Substitutions in an antibody Fv against a Poaceae BPM/SPOP BACK domain-containing protein

The target, a BPM/SPOP BACK domain-containing protein from the grasses (Poaceae): MDRLKAMCEQKLYSSISVQTVAATLALAEQHHCVALKDACLRFLSSRDVRRAVKATRGFKNLETSCPSVVMEFFDMAAPLP

The starting Fv, numbered sequentially along each chain: VH: EVKLEESGGGLVQPGGSMKLSCAASGFTSGLREVDWVRQSPEKGLEWVAEIDKASSSNAIHYAESVKGRFTVSRDDSKSSVYLQMNSLRAEDTGIYYCSGGYGRYWGQGTLVTVSA VL: QVVLTQSPGIMSASPGEKVTITCSASSSVSSIYWFQQKPGTSPKLWIYSTSLLASGVPARFRGSGSGTSYSLTISRMEAEDAATYYCQQEGLDTWTFGGGTKLEIK

Modelled complex:
């Protein structure tokens, strides 16, 4: 039963912010949480938000630990083919 | 295939005006962020302006050197971005590129020459 | 505004030499991007987020640095690496570019 997983995802949804979104996106990718990943990407939809997120410690940690998620972050700047 | 193509460059006198176009093709979600970057032998690469997608928090920004003279705009129905350049000066001479995807995509550039 | 200063402005290297190009920022930045440009062509994204190689970039390239000091290194120079390299940043500010480093093959 995935009730506990759903409750954890709801807490992460409610905490999406400039300071947390990089780490949350990494967790969502690692655990294949499609809905949570989509929520992070929607939060990252504007360039001013992405600019602010790039300056956070969470994003800096991501650059060293999860390069594939960094690529996903940059894909938000260009529409997919 | 994703492509960006600039057009509209040419020769113009100081004080004149010119409008550049950046046409995009191959983007399934439409055109998102675009940056205008110019290049000259003396200054190298120089960022000029950016425009985010219209549905985003309206981020249009200009380099200090072009504020008040240049205006960026977009027409999503034509997958195009425009750079209106007014009050042109000799130092505006250069190759103008449009770029997307944090520099992942670049057009071929269009030459703007501001000379008497 | 952040000023990026590249060094050297021009350099030459023989095939097989190690090459290091530096980029200094006037104030701390979160990361540096590197672009390669050959004559008559548009710039190409070469290294993003300081150390991550763009698609198709040979493994002999390495990016590193933090704060105000960054570098691009080629472990063994090849003729195809002759190009101009620009560093660039976008933290909380808009894009700024370094002045470029022209790398020539001997």
């Amino acid at each position: 039963m995935d009730r506990l997983k759903a409750m954890c995802e709801q807490k992460l949804y409610s905490s999406i912010s400039v300071q947390t979104v990089a780490a949350t996106l990494a967790l969502a990718e690692q655990h294949h949480c499609v809905a949570l990943k989509d929520a992070c990407l929607r939060f990252l939809s504007s360039r001013d938000v992405r600019r602010a997120v790039k300056a956070t410690r969470g994003f800096k940690n991501l650059e060293t630990s999860c390069p594939s998620v960094v690529m996903e972050f940059f894909d938000m700047a260009a529409p997919l083919p | 295939e994703v492509k960006l193509e600039e057009s509209g460059g040419g020769l113009v006198q100081p004080g004149g005006s010119m409008k550049l176009s950046c046409a995009a093709s191959g983007f399934t979600s439409g055109l998102r962020e675009v940056d205008w970057v110019r290049q000259s032998p003396e200054k190298g690469l120089e960022w000029v302006a950016e425009i985010d997608k219209a549905s985003s928090s309206n981020a249009i920004h200009y380099a200090e050197s072009v504020k008040g003279r240049f205006t960026v705009s977009r027409d999503d129905s034509k997958s195009s971005v425009y750079l209106q350049m007014n009050s042109l000066r000799a130092e505006d001479t250069g190759i103008y590129y449009c770029s997307g995807g944090y520099g992942r995509y670049w057009g071929q550039g269009t030459l703007v020459t501001v000379s008497a | 505004q952040v000023v990026l200063t590249q060094s050297p402005g021009i350099m030459s290297a023989s095939p097989g030499e190690k090459v290091t190009i530096t980029c200094s920022a006037s104030s701390s930045v979160s990361s540096i991007y590197w672009f390669q440009q050959k004559p008559g062509t548009s710039p190409k994204l070469w290294i993003y987020s300081t150390s991550l190689l763009a698609s198709g970039v040979p493994a002999r390239f390495r990016g590193s640095g933090s704060g105000t000091s960054y570098s691009l290194t080629i472990s063994r120079m090849e003729a195809e690496d002759a190009a101009t390299y620009y560093c660039q940043q976008e933290g909380l500010d808009t894009w700024t570019f370094g002045g470029g480093t022209k790398l020539e093959i001997k």

All structures and binding outcomes here are computational predictions, and none has been measured.

Trial 1. Problem: Does heavy-chain L31F, in CDR-H1, gain or lose affinity relative to the template, the best design so far? Solution: Neither; predicted affinity is about unchanged. Neither leucine nor phenylalanine keeps hold of the target here, so the larger ring seems to have nothing to offer. The starting design remains the template.

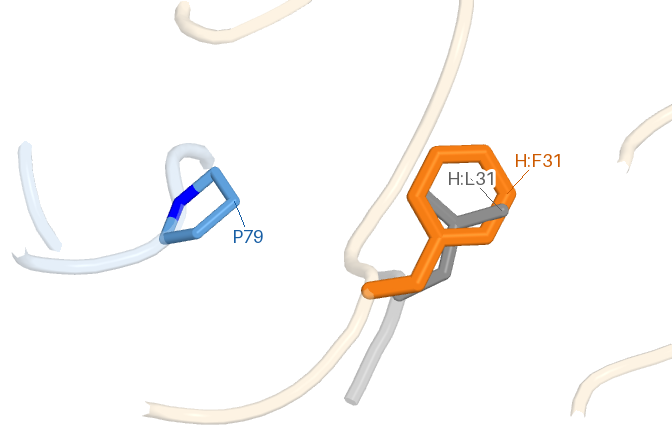
Heavy-chain L31F near target P79, with the old side chain gray, the new one orange and the target blue. Each close-up shows one of several predicted models, with close polar atoms joined by dashes; the text counts only contacts that most of the models share.

Trial 2. Problem: Is heavy-chain D35N (CDR-H1) + light-chain L92V (CDR-L3) worth pursuing for binding? Solution: No, it is predicted to bind worse. Neutral asparagine gives up heavy-chain D35's salt bridge to target R47. Light-chain L92 only grazes target R51 and A52, whereas valine makes a backbone hydrogen bond with R47. The binder settles differently, and heavy-chain E33 also loses R47, although new salt bridges form to target R50 and R51. The lost charge is a plausible cause, but neither substitution is isolated. Both are dropped.

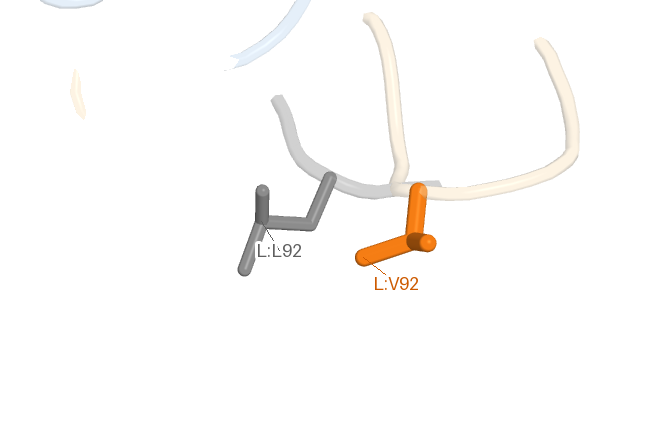
Light-chain L92V, with the old binder overlaid on the new pose and no target residue near enough to draw.

Trial 3. Problem: With heavy-chain G26M (CDR-H1) + D52L (CDR-H2), would the binder hold the target more firmly? Solution: No, less firmly in the prediction. Methionine loses the glycine's faint touch on target P81. Leucine rests against target R47 but cannot replace the aspartate's hydrogen bond to its backbone. Either change could be responsible, and the template stands.

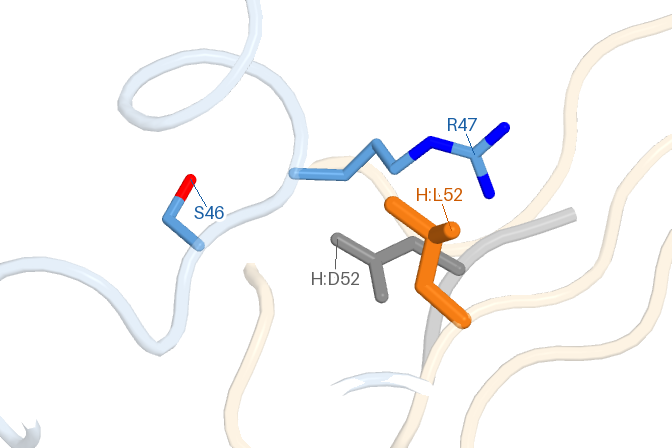
Heavy-chain D52L beside target S46 and R47.

Trial 4. Problem: Is heavy-chain D35E something I'd regret ordering? Solution: Probably; predicted binding gets worse. Glutamate keeps the charge, yet loses the salt bridge to target R47 and merely brushes R51. Light-chain E90 loses its bridge to R47 too. Since asparagine also misses R47, this site appears to need both aspartate's charge and its short reach. D35 stays.

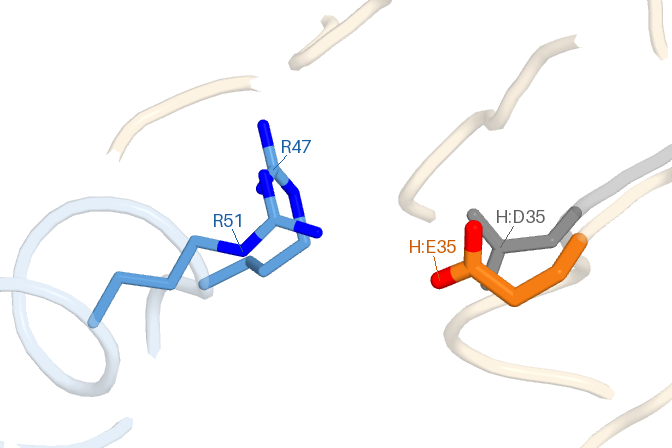
Heavy-chain D35E with target R47 and R51.

Trial 5. Problem: Does light-chain S30G, in CDR-L1, outperform the template? Solution: No, they are predicted to perform alike. The hydrogen bond to target K60 comes from the binder's backbone, so glycine makes it too. The template keeps serine.

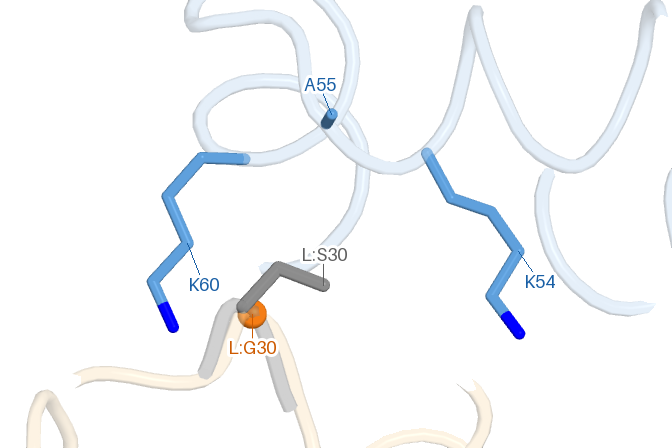
Light-chain S30G near target K54, A55 and K60.

Trial 6. Problem: Tell me whether heavy-chain Y102F, in CDR-H3, gains or loses affinity. Solution: It loses a great deal of predicted affinity. Tyrosine hydrogen-bonds to target R50 and lies against F74 and A77. Phenylalanine lacks only the hydroxyl, yet the complex can no longer be modelled reliably. This suggests that a polar group matters beside the target's positive charges. The substitution is discarded.

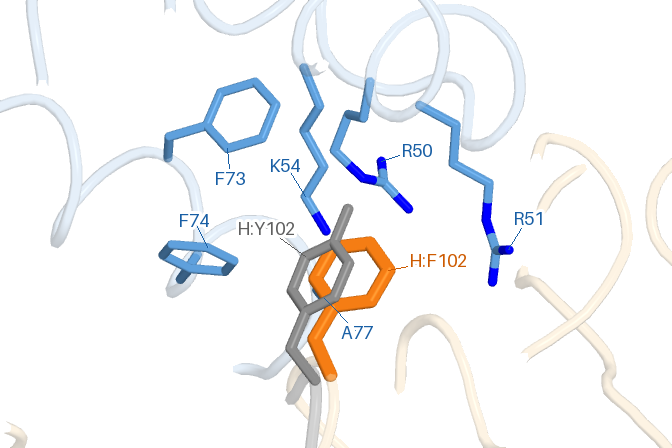
Heavy-chain Y102F among target R50, R51, K54, F73, F74 and A77.

Trial 7. Problem: Is light-chain L52N, in CDR-L2, worth pursuing? Solution: No, it is expected to bind far worse. Leucine covers target P67 and V70, a nonpolar patch that probably suits a polar amide poorly. The variant has no dependable docked arrangement in which to check this. Leucine is retained.

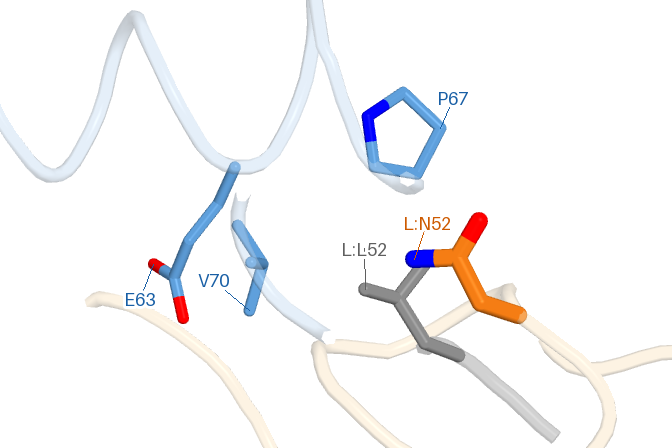
Light-chain L52N near target E63, P67 and V70.

Trial 8. Problem: Would heavy-chain F27Y (CDR-H1) + D52M (CDR-H2) give a firmer hold? Solution: No, the predicted hold is far weaker. In the template, F27 leans on target P79 and D52 bonds to the backbone of target R47; the variant's placement is too uncertain to read contacts from. Both nonpolar replacements for D52 accompany losses, which hints that its polarity matters, but neither comes alone. The pair is dropped.

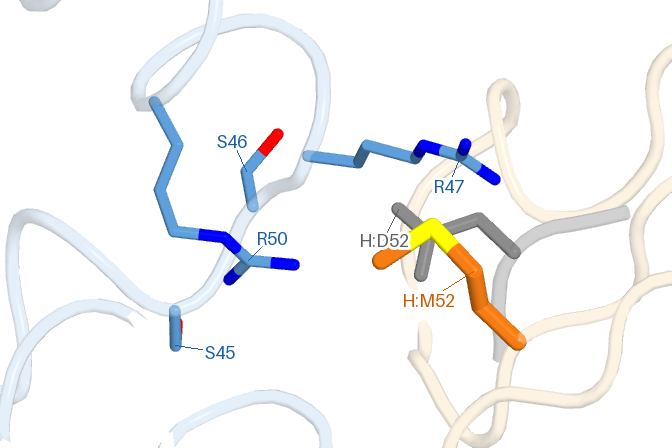
Heavy-chain D52M near target S45, S46, R47 and R50.

Trial 9. Problem: Would I regret ordering light-chain Y33V, in CDR-L1? Solution: Not really; predicted binding is about unchanged. Tyrosine hydrogen-bonds to target K54 and touches F74, while the small valine keeps neither contact. The contacts do not explain why this costs so little. The template retains tyrosine.

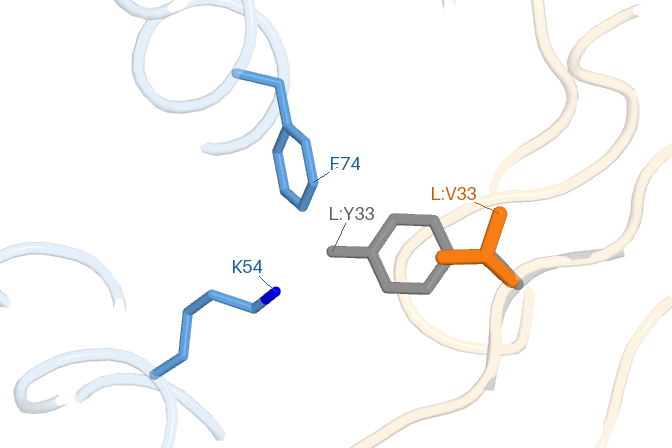
Light-chain Y33V with target K54 and F74.

Trial 10. Problem: Does heavy-chain Y102Q outperform the template? Solution: No, their predicted binding is similar. Glutamine hydrogen-bonds to target K54 instead of R50, and keeps contact with A77 but not F74. Set beside phenylalanine, it suggests that a polar tip matters more here than a ring. The template is unchanged.

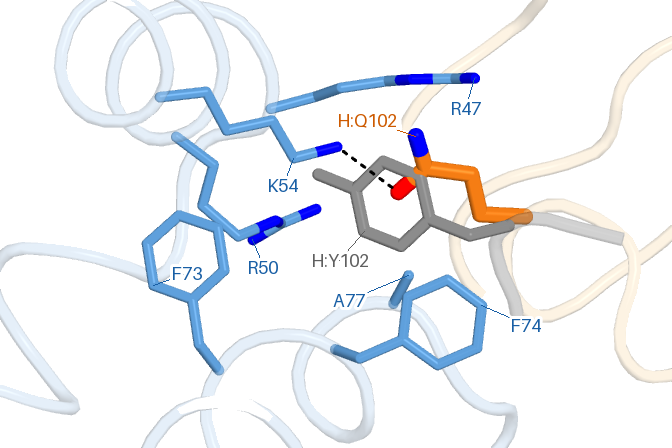
Heavy-chain Y102Q among target R47, R50, K54, F73, F74 and A77.

Trial 11. Problem: Does heavy-chain S56N (CDR-H2) + Y102E gain or lose affinity? Solution: It gains predicted affinity. Asparagine reaches target S46, where serine has no lasting contact. Glutamate replaces tyrosine's hydrogen bond with salt bridges to target R50 and K54, while still touching F74. An acid between two basic residues fits the earlier results at this position, though the gain cannot be assigned to either substitution alone. The pair becomes the template.

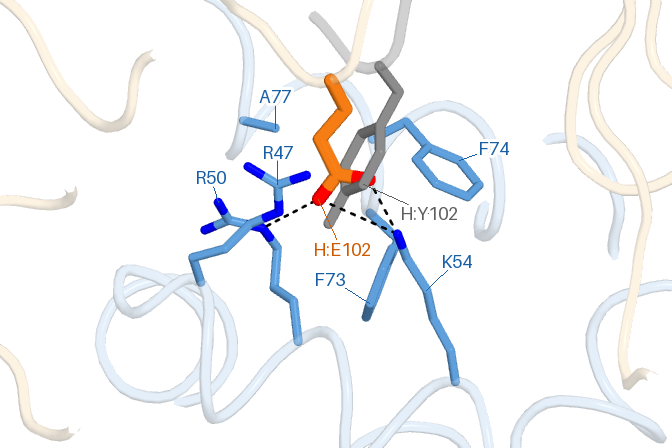
Heavy-chain Y102E among target R47, R50, K54, F73, F74 and A77.

Trial 12. Problem: Is heavy-chain R32Y, in CDR-H1, worth pursuing? Solution: Yes, it is predicted to bind better. Arginine touches target M76 and bonds to its backbone; tyrosine lies against A78 instead. Heavy-chain V2, F27 and T28 gain contacts with target L80, A78 and P79 respectively, although heavy-chain S29 lets go of L80 and N58 of target D48. The ring may help the binder fit the target's nonpolar tail, and it removes a positive charge from beside a basic surface. R32Y joins the template.

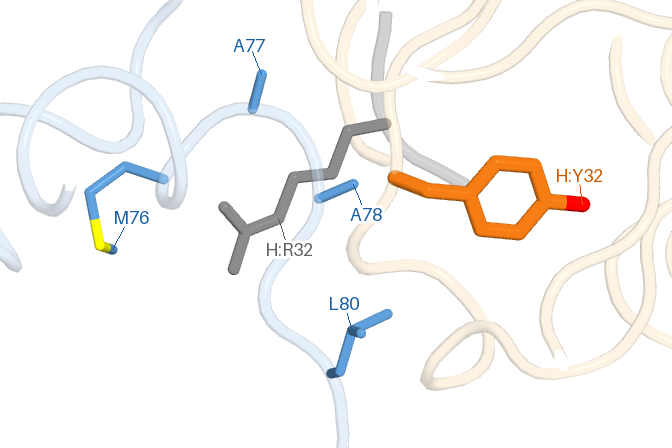
Heavy-chain R32Y with target M76, A77, A78 and L80.

Trial 13. Problem: With light-chain W95I, in CDR-L3, would the binder hold on more firmly? Solution: Yes, more firmly in the model. Tryptophan only skims target R47, and isoleucine skims R47 and R51. Elsewhere, light-chain Y33 regains its hydrogen bond to target K54 and light-chain S49 its contact with F74, while light-chain E90 and heavy-chain E102 lose contacts with R47. The benefit may be indirect, with a smaller side chain letting its neighbours settle. W95I is carried forward.

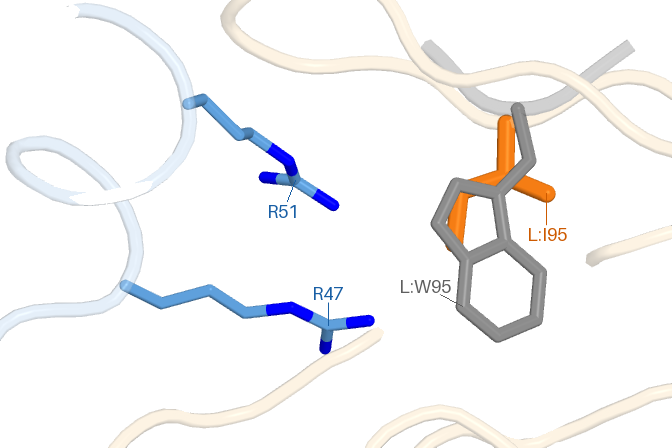
Light-chain W95I near target R47 and R51.

Trial 14. Problem: Is heavy-chain S57N, in CDR-H2, an order I'd regret? Solution: Probably; computed binding gets worse. Neither residue engages the target consistently, so no direct contact explains this. Heavy-chain V2 loses target L80 and heavy-chain E33 loses its backbone bond with target A77, perhaps through a change in how the loops sit. Serine stays.

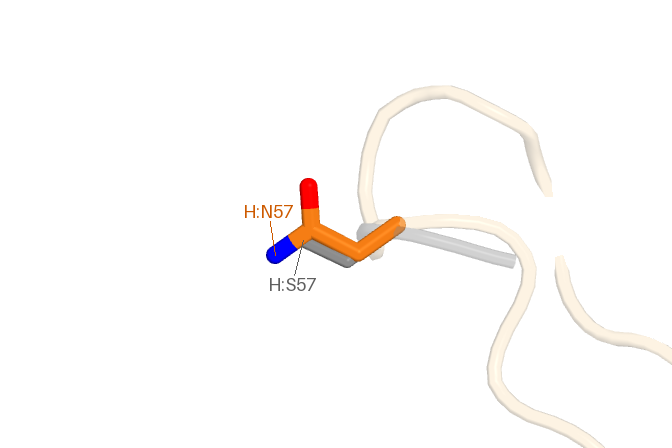
Heavy-chain S57N, with no target residue close enough to show.

Trial 15. Problem: Does heavy-chain E33V (CDR-H1) + light-chain S49N (CDR-L2) outperform the template? Solution: No, it is predicted to underperform. Valine still touches target R47 but forfeits the glutamate's salt bridges to R47 and R50, along with its contact and backbone bond with A77. Asparagine preserves the serine's hydrogen bond to target E63 and its contact with F74. The lost acid is the likelier cause, though it is not tested alone. Neither substitution is kept.

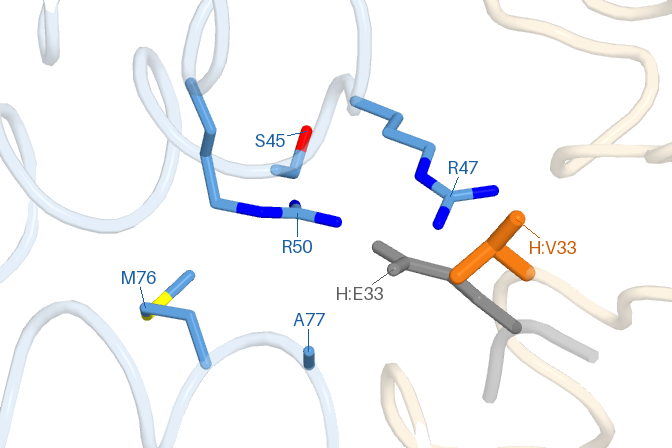
Heavy-chain E33V among target S45, R47, R50, M76 and A77.

Trial 16. Problem: Tell me whether heavy-chain K53W, in CDR-H2, gains or loses affinity. Solution: Predicted affinity falls sharply. Despite lying near the positive target R50, lysine hydrogen-bonds to the backbone of target S45 and M76. Tryptophan makes no stable contact, and heavy-chain E33 loses its salt bridge to target R47 and its backbone bond with A77. Lysine's two-point anchor seems to outweigh any repulsion, and it stays.

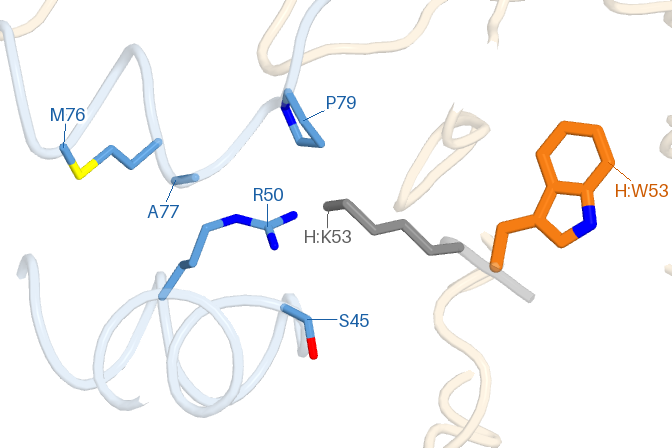
Heavy-chain K53W among target S45, R50, M76, A77 and P79.

Trial 17. Problem: Is light-chain G91T, in CDR-L3, worth pursuing? Solution: Not for binding, which is predicted to be about the same. Both residues bond to target R51 through their backbone, so the added side chain appears to contribute little. The template keeps glycine.

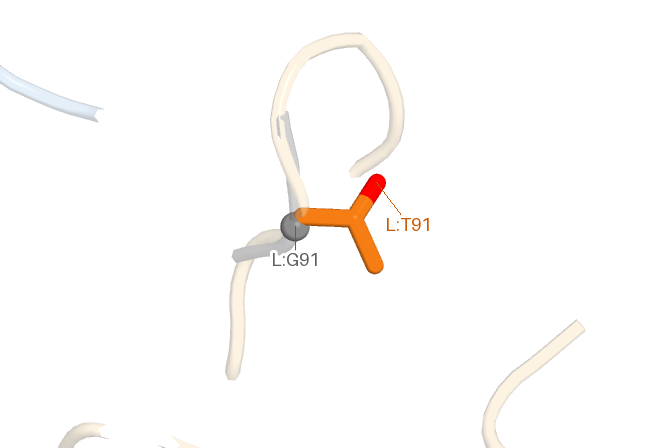
Light-chain G91T, with no target residue near enough to draw.

The best design is the template from trial 13, carrying heavy-chain R32Y + S56N + Y102E and light-chain W95I. It is predicted to bind far better than the starting Fv, with a confidently modelled interface.

Its sequence: VH: EVKLEESGGGLVQPGGSMKLSCAASGFTSGLYEVDWVRQSPEKGLEWVAEIDKASNSNAIHYAESVKGRFTVSRDDSKSSVYLQMNSLRAEDTGIYYCSGGEGRYWGQGTLVTVSA VL: QVVLTQSPGIMSASPGEKVTITCSASSSVSSIYWFQQKPGTSPKLWIYSTSLLASGVPARFRGSGSGTSYSLTISRMEAEDAATYYCQQEGLDTITFGGGTKLEIK

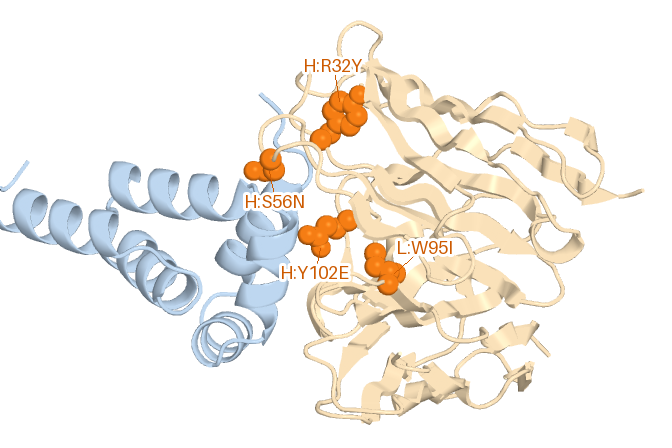
The final complex, with the target pale blue, the binder pale orange and the side chains that differ from the start as orange spheres.

The predictions favor a binder that meets the target's basic cluster of R47, R50, R51 and K54 with well-placed acids: heavy-chain E33, D35, E50 and E102, and light-chain E90. Reach matters as well as charge, with aspartate preferred at heavy-chain 35. Heavy-chain 102 accepts tyrosine or glutamine, and has glutamate in the best design. Heavy-chain D52 and K53 supply polar tips for the target's backbone, and heavy-chain R104 pairs with target D75, though that pairing is untested.

Around this charged centre, the predictions favor nonpolar contact: light-chain L52 on target V70, and heavy-chain F27 and Y32 on target A78. Isoleucine is preferred to tryptophan at light-chain 95. Light-chain 30 and 91, which bond through their backbone, tolerate the changes tried.

The predictions argue against phenylalanine at heavy-chain 102, tryptophan at heavy-chain 53, and asparagine at light-chain 52 or heavy-chain 57. Less certainly, since those changes come in pairs, they also discourage removing the acids at heavy-chain 33, 35 and 52.